Nanobody variants against a DUF2218 domain-containing protein from Cellvibrionaceae

Target, the DUF2218 domain-containing protein: MQTWTSRAAVELPAPARTLRRLCKHFSHKVRAQWQETTGEVDFGIGVCEFHAEAGILHCLCRARSETDLQDIEETIERHLGPMSGLTGAPPTPRWQR

Starting nanobody: EVQLVESGGGVVQPGGSLRLSCAASGFTISDRDMYWYRQAAGIERELIASIKKDGTTNYVDSVKGRFTISRDNSENTMYLQMNSLRAEDTGLYYCARILLPNRGGGPTPDSDFGYWGQGTLVTVSS

The predicted pose of the binder on its target:
Amino acid sequence: MQTWTSRAAVELPAPARTLRRLCKHFSHKVRAQWQETTGEVDFGIGVCEFHAEAGILHCLCRARSETDLQDIEETIERHLGPMSGLTGAPPTPRWQR
Amino acid sequence: EVQLVESGGGVVQPGGSLRLSCAASGFTISDRDMYWYRQAAGIERELIASIKKDGTTNYVDSVKGRFTISRDNSENTMYLQMNSLRAEDTGLYYCARILLPNRGGGPTPDSDFGYWGQGTLVTVSS
């Protein structure tokens, strides 16, 4: 089985709130589950798991191909700013594989 | 930044032809599956043609034989050649790069899960 993974740790002022807003937003379109500090979104082509701790949102993504993984990463990146309520430059995760 | 810009729409008589262009920036167009959609007033966007990164093309039955999707990688541009146009071809035409394709029913138009242009209007007046 071929599995591509990446992870990022993103500094945010309210990571648990951002996590829940991301999962809630995506739940209208794909399968998502979340609790106070954890969450999971199944995008179909892959899955991203979220974990919030003080000041940091952790993202762990996996997919069957590098292209699918990149698409998931780009989707998360496009939503971090709006879901965090930030008005400046959106936070840019540094994805590590 | 990823951008898609459609052009080439206009008003044409039935039986006429148009060539639509989709200029891409921020990524290499041949590295992704690319799609053309159209939207008639009051209905959801309809997939009409695709070109996969390996060059394989697909068309819905209503345009097969009349429309041809292609790309020019040196221009980073995708095209839709539309021949034998009919009144029912009237609508806004969008190109798209879909990030999260629908596994069960093909790509679903959704701004959260893709990059879309602003669209180019095609009017076939009889």

All structures and effects on binding here come from a prediction model, so read them as plausible estimates rather than measurements.

The first candidate is p.Arg32Lys/p.Arg103Tyr, with residues numbered sequentially along each chain. In the starting binder, Arg32 of CDR1 forms salt bridges with target Asp71 and Glu74, hydrogen bonds to Gln70 and rests on Thr67, while Arg103 of CDR3 has no steady partner. The pair scores below the start, which remains the running best. The model cannot place it reliably. Lysine may be unable to serve as many partners as arginine's branched head, though either swap could be responsible.

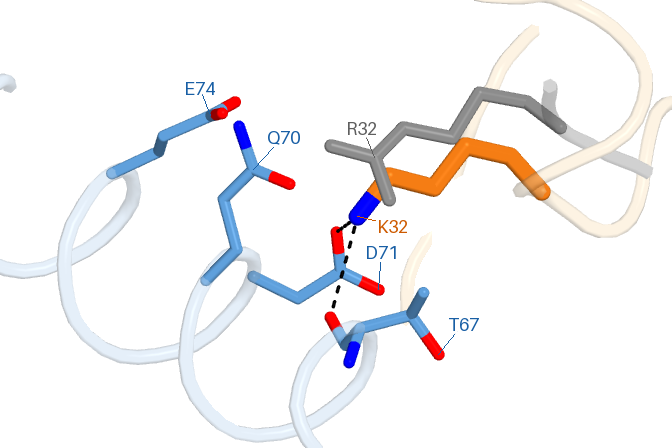
The swap p.Arg32Lys beside target Thr67, Gln70, Asp71 and Glu74, with the old side chain gray, the new one orange and target residues blue. Dashes in these pictures mark polar contacts in a single prediction; the text follows the consensus of the predictions, so the two can differ.

Next is p.Leu99Asn/p.Asp110Trp, both in CDR3. Leu99 lies against target Asp71, and Asp110 forms a salt bridge with target Lys29. This is a far poorer predicted binder, with no dependable binding geometry. Tryptophan cannot replace the negative charge and asparagine offers less nonpolar surface than leucine, so both may contribute.

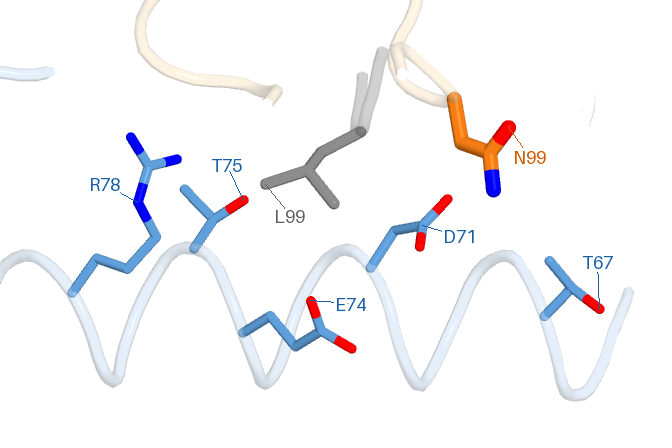
The swap p.Leu99Asn, overlaid on the earlier pose, near target Asp71, Glu74 and Thr75.

In p.Phe113Tyr/p.Tyr115Asp, two CDR3 aromatics change. Phe113 nestles against target Phe26, Lys29 and Thr75, while Tyr115 hydrogen bonds to target Glu74 and leans on Arg78. The candidate scores far below the running best, and its placement is uncertain. Plausibly the added hydroxyl at 113 is hard to bury, or aspartate at 115 is repelled by target Glu74.

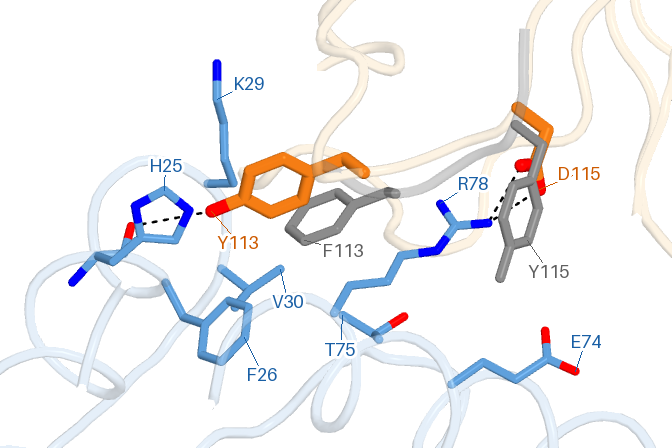
The swaps p.Phe113Tyr/p.Tyr115Asp with target Phe26, Lys29, Glu74, Thr75 and Arg78.

The single swap p.Ile98Asn alters a CDR3 residue with no steady target contact. Predicted binding is much poorer, and no clear pose emerges. Contacts do not explain this; the isoleucine may support the loop from within the nanobody.

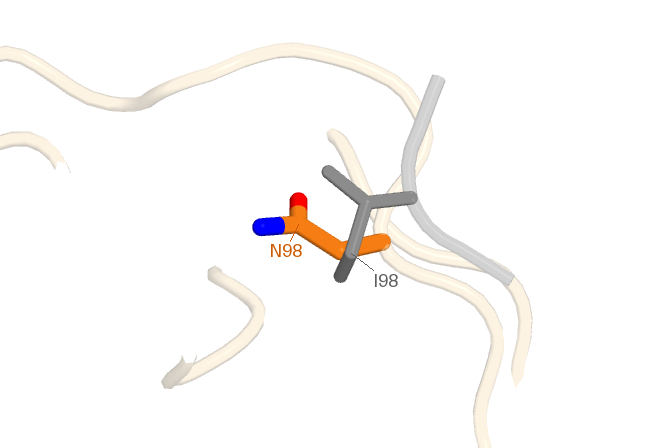
The swap p.Ile98Asn, with no target residue close enough to draw.

With p.Phe113His, only the ring against target Phe26, Lys29 and Thr75 changes. It scores below the running best and is not docked with confidence. Histidine is aromatic but smaller and more polar, which suggests that this patch prefers a hydrophobic ring.

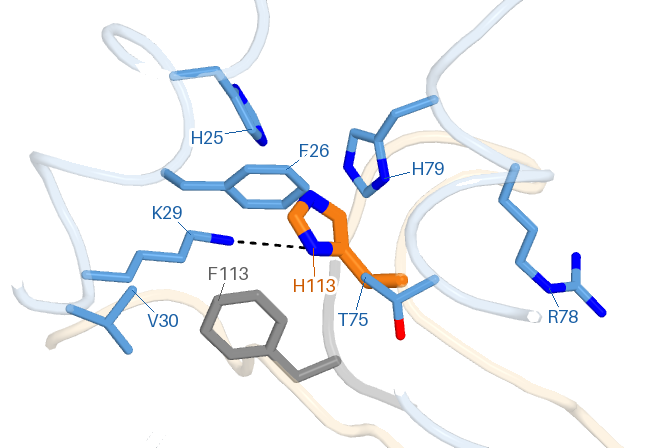
The swap p.Phe113His among target Phe26, Lys29, Val30 and Thr75.

Candidate p.Leu99Asn/p.Gly114Phe changes the leucine on target Asp71 and the CDR3 glycine whose backbone hydrogen bonds to target Arg78. The result is a much poorer predicted binder, without a settled pose. Both candidates containing Asn99 fare badly, which casts suspicion on it, but the bulky phenylalanine could also be at fault.

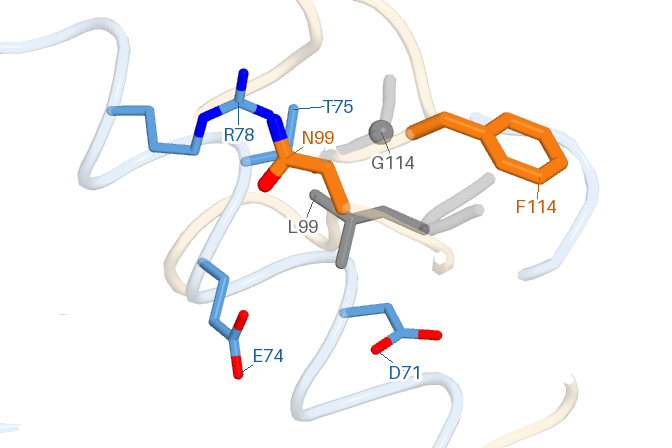
The swaps p.Leu99Asn/p.Gly114Phe, overlaid on the earlier pose, with target Asp71, Glu74, Thr75 and Arg78.

In p.Leu99Lys/p.Leu100Ile, neighboring leucines change. Leu99 touches target Asp71, and Leu100 sits on target Phe43, Ile45 and Thr75. This scores above the start and becomes the running best. Lys99 stretches along target Asp71, Glu74 and Thr75 and forms a salt bridge with Glu74, although it approaches the like charge of Arg78. Ile100 keeps the hydrophobic contacts and adds target Ile72. Nearby pairings shift: binder Arg32 gains target Asp68 and loses Gln70, and binder Arg97 lets go of target Glu74. The benefit could come from the new charge pair, a closer hydrophobic fit, or both.

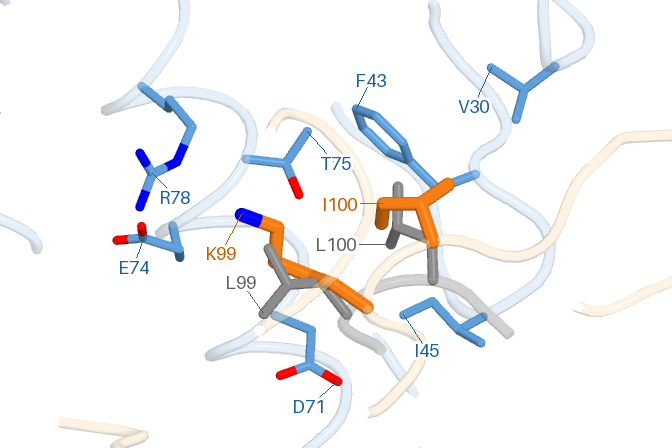
The swaps p.Leu99Lys/p.Leu100Ile with target Phe43, Ile45, Asp71, Glu74, Thr75 and Arg78.

On that background comes p.Arg32Gln/p.Arg97Asn. Arg32 now pairs with target Asp68 and Asp71, and Arg97 of CDR3 also pairs with Asp71. The candidate scores far below the running best, and the model finds no convincing arrangement. Removing positive charges that face an acidic helix is the likely cause.

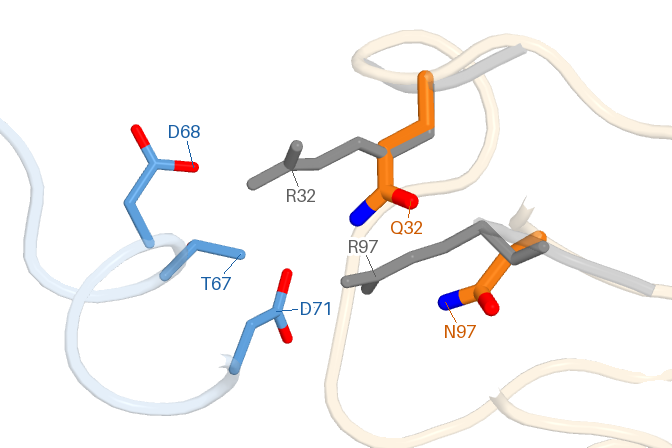
The swaps p.Arg32Gln/p.Arg97Asn, overlaid on the earlier pose, beside target Thr67, Asp68 and Asp71.

The pair p.Ser111Gly/p.Tyr115Phe replaces a serine that grazes target Arg78 and a tyrosine that now both touches and hydrogen bonds to target Asp71. It is a poorer predicted binder. Gly111 makes a backbone hydrogen bond to target Arg78, and Phe115 rests on target Glu74. The missing hydroxyl or a floppier loop may outweigh those contacts.

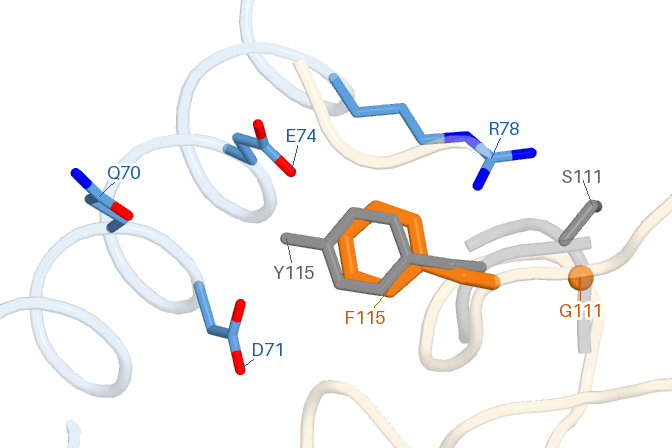
The swaps p.Ser111Gly/p.Tyr115Phe with target Gln70, Asp71, Glu74 and Arg78.

Then comes p.Asn102Thr/p.Arg103Pro, in the middle of CDR3. Asn102 has light contact with target Lys29. In the running best, Arg103 hydrogen bonds to the backbone of target Ser27 and Val30, and its own backbone bonds to that of Lys29. The candidate scores below the running best, with its pose unresolved. Proline lacks both arginine's side-chain donors and a backbone NH, which could matter, but its effect is not isolated.

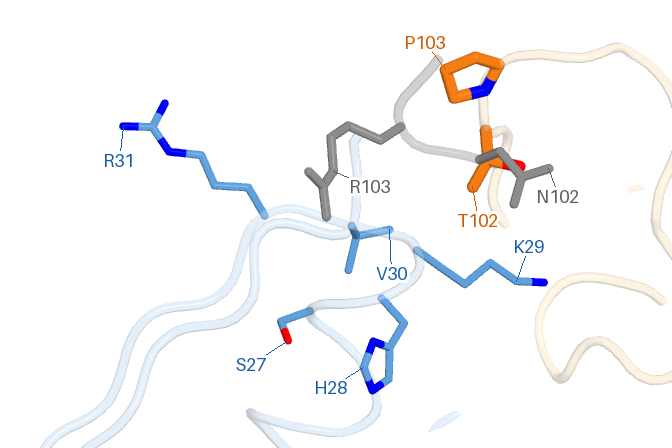
The swaps p.Asn102Thr/p.Arg103Pro, overlaid on the earlier pose, along target Ser27 to Arg31.

The swap p.Phe113Asn replaces the ring lying on target Phe26 and Lys29 with a small amide. Predicted binding is poorer. Asn113 only brushes target Lys29 and Arg78, and binder Lys99 comes away from target Thr75. As with histidine, a smaller, more polar side chain seems to cover this patch less well.

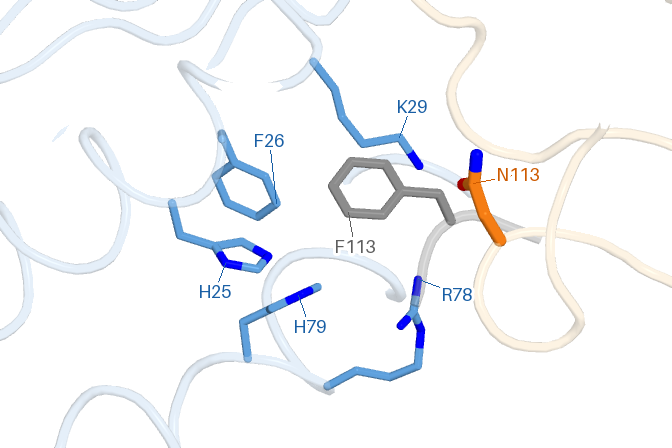
The swap p.Phe113Asn near target His25, Phe26, Lys29 and Arg78.

Candidate p.Arg103Val changes only the arginine that bonds to the target backbone at Ser27, Lys29 and Val30. It scores far below the running best and cannot be positioned reliably. Valine's side chain makes no hydrogen bonds, so the arginine's probably matter in this background. The contacts do not explain why the proline-containing pair loses less.

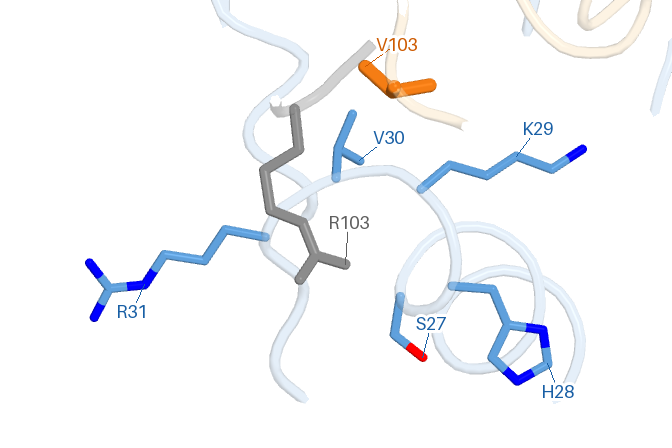
The swap p.Arg103Val along target Ser27 to Arg31.

In p.Asp110Gly/p.Asp112Glu, two CDR3 acids change. Asp110 holds the salt bridge to target Lys29, while Asp112 scarcely reaches target Arg78 and His79. This makes a far poorer predicted binder, with no trustworthy pose. Glycine removes a charge and may loosen the loop, although this pair alone cannot assign blame.

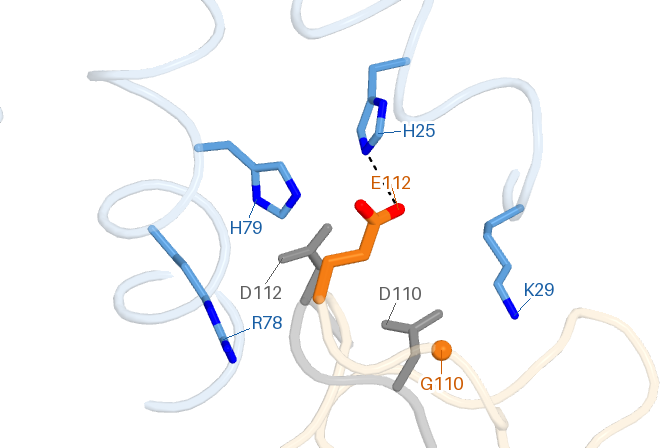
The swaps p.Asp110Gly/p.Asp112Glu with target His25, Lys29, Arg78 and His79.

Taken alone, p.Asp112Glu lengthens the acid at the fringe of target Arg78 and His79 by one carbon. It scores above the running best and is carried forward. Glu112 lies against target His25 and His79 and hydrogen bonds to both, while its backbone bonds to Arg78. The extra reach probably lets it span the histidines. This also points to Gly110 as the trouble in the previous candidate.

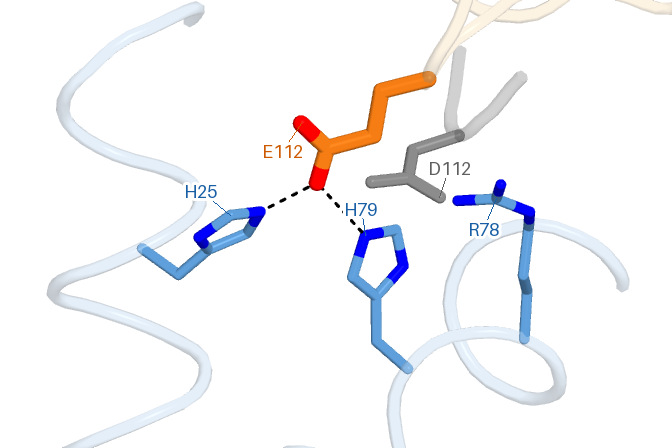
The swap p.Asp112Glu beside target His25, Arg78 and His79.

Next, p.Asp31Glu/p.Lys99Leu alters a CDR1 aspartate with no steady contact and the lysine that pairs with target Glu74 close to Arg78. It is a better predicted binder, and both swaps stay. Glu31 only skims target Thr67, and Leu99 fits against target Asp71 and Arg78. Binder Arg97 regains target Glu74, binder Arg32 trades target Asp68 for Gln70, and binder Lys53 bonds to target Thr67. Leucine may relieve charge repulsion and free Glu74 for the arginine, though Glu31 could contribute. It also hints that Ile100 was the useful half of the earlier pair.

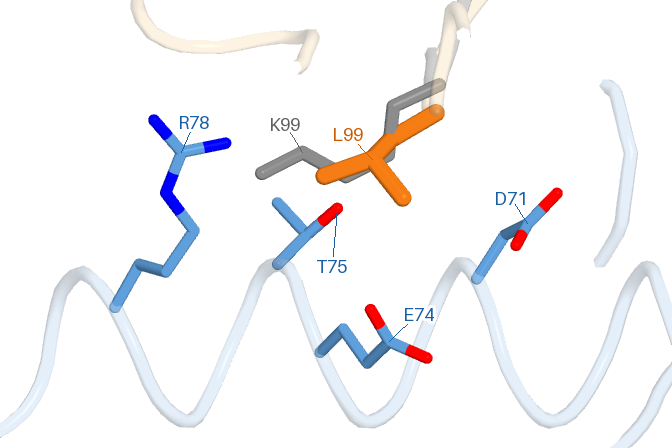
The swap p.Lys99Leu with target Asp71, Glu74, Thr75 and Arg78.

The swap p.Arg97Lys keeps the charge of a residue now bridging target Asp71 and Glu74. The candidate scores far below the running best. Lys97 pairs only with Glu74, and binder Glu112 loses a salt bridge to target Lys29. Arginine's broad guanidinium group can apparently hold both acids where lysine's single amine does not.

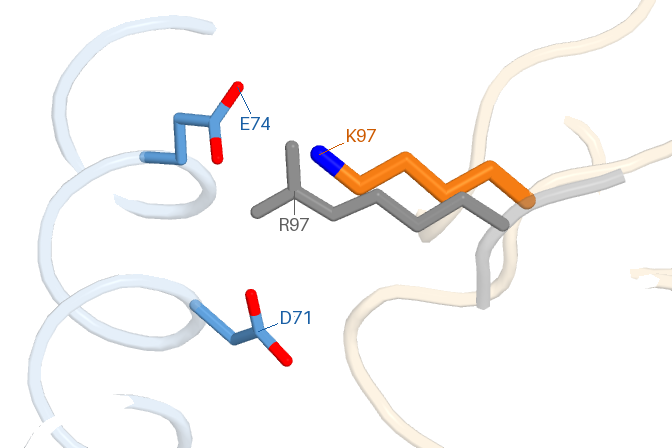
The swap p.Arg97Lys facing target Asp71 and Glu74.

For p.Arg103Pro/p.Glu112Asp, Arg103 by now only grazes target Val30 and Arg31, while Glu112 engages target His25, Lys29 and His79. The outcome is a poorer predicted binder. Pro103 rests on target Val30, and Asp112 bonds to target His25 and, through its backbone, Arg78, but loses His79 and Lys29. That fits a need for reach at 112, though proline may share the cost.

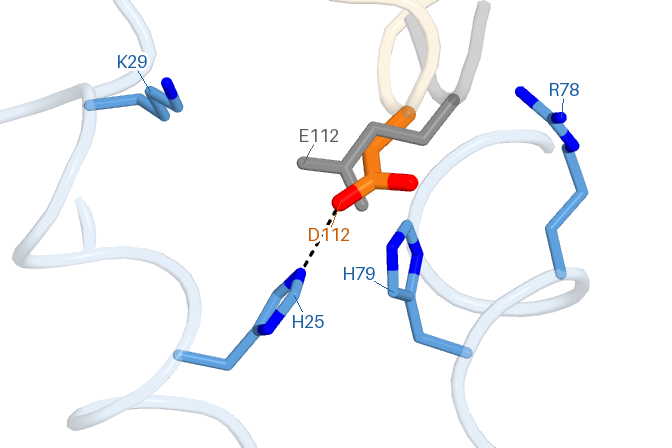
The swap p.Glu112Asp with target His25, Lys29, Arg78 and His79.

Candidate p.Arg97Lys/p.Glu112Thr changes the arginine on target Asp71 and Glu74 along with the glutamate on target His25, Lys29 and His79. It scores far below the running best. Lys97 again holds only Glu74, and Thr112 touches target Phe26 and makes a backbone bond to Arg78, leaving both histidines. Since Lys97 alone causes a large drop, threonine's share is unclear.

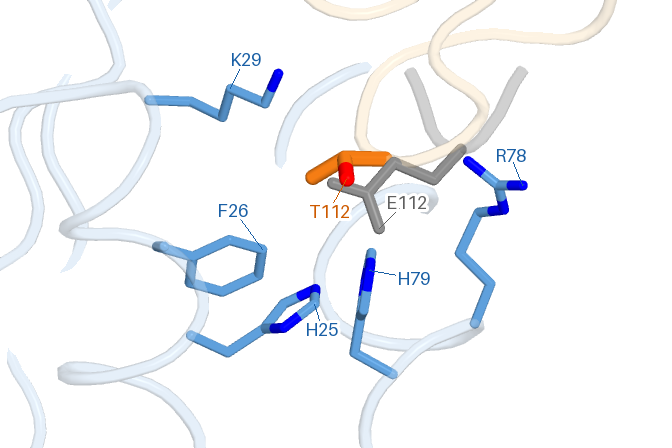
The swap p.Glu112Thr among target His25, Phe26, Lys29, Arg78 and His79.

In p.Ser111Met/p.Gly114Val, both positions border target Arg78, which Ser111 brushes and Gly114 hydrogen bonds to through its backbone. The pair scores above the running best and is kept. Met111 has no steady target contact, and Val114 retains the backbone bond. Binder Arg32 gains a bond to the backbone of target Thr67, while binder Lys53 loses its bond to that residue. These contacts do not clearly explain the gain; valine may stiffen the loop in a useful shape.

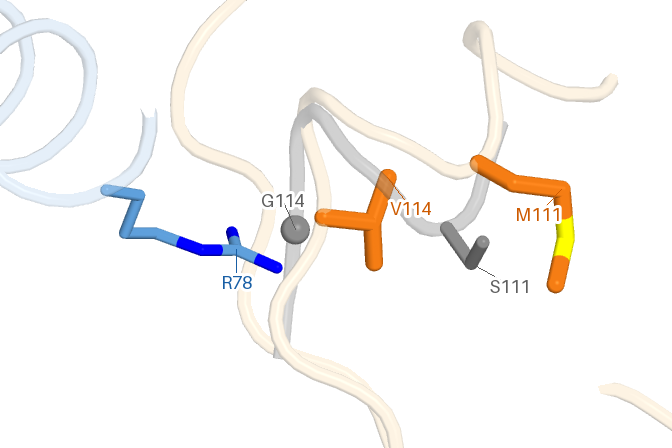
The swaps p.Ser111Met/p.Gly114Val beside target Arg78.

That candidate is the best overall. It carries p.Asp31Glu/p.Leu100Ile/p.Ser111Met/p.Asp112Glu/p.Gly114Val and is a far better predicted binder than the start, with a confidently modelled interface.

Final nanobody: EVQLVESGGGVVQPGGSLRLSCAASGFTISERDMYWYRQAAGIERELIASIKKDGTTNYVDSVKGRFTISRDNSENTMYLQMNSLRAEDTGLYYCARILIPNRGGGPTPDMEFVYWGQGTLVTVSS

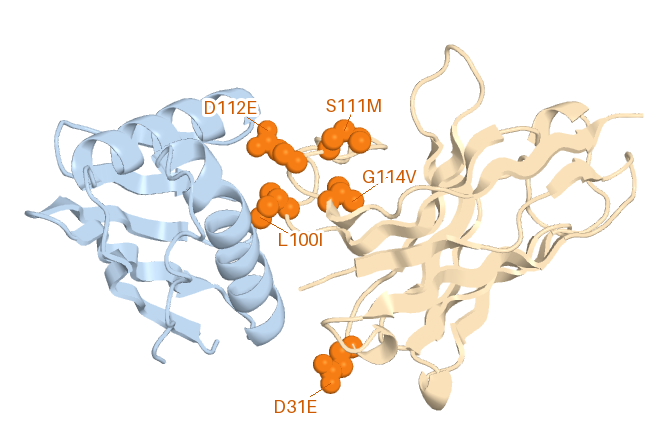
The whole final complex, with the target pale blue, the binder pale orange and side chains that differ from the start as orange spheres.

Against this target, the predictions favor an interface carried mostly by CDR3, with help from Arg32 in CDR1. The target's acidic helix, around Asp71 and Glu74, is best met by arginines at binder positions 32 and 97. The evidence is clearest at 97, where even lysine is costly. Binder Tyr115 adds a hydrogen bond to the same helix, and leucine at 99 fits between target Asp71 and Arg78 without adding charge.

The target's nonpolar patches favor a branched aliphatic residue at binder position 100, against Phe43, Ile45 and Thr75, with binder Pro101 alongside. Phenylalanine is favored at 113, against target Phe26, Lys29, Val30 and Thr75. Target Lys29 is matched by aspartate at 110, and target His25 and His79 by the longer glutamate at 112. Position 114 holds target Arg78 through its backbone and accommodates valine.

The predictions argue against shortening or neutralizing the binder's paired charges and against polar replacements for Phe113. Asparagine at 99 and the loss of Tyr115 also look unfavorable, though they appear only in combinations. Binder Ile98 and Arg103 are best kept too: even with absent or variable target contacts, each has a single swap that sharply lowers predicted binding.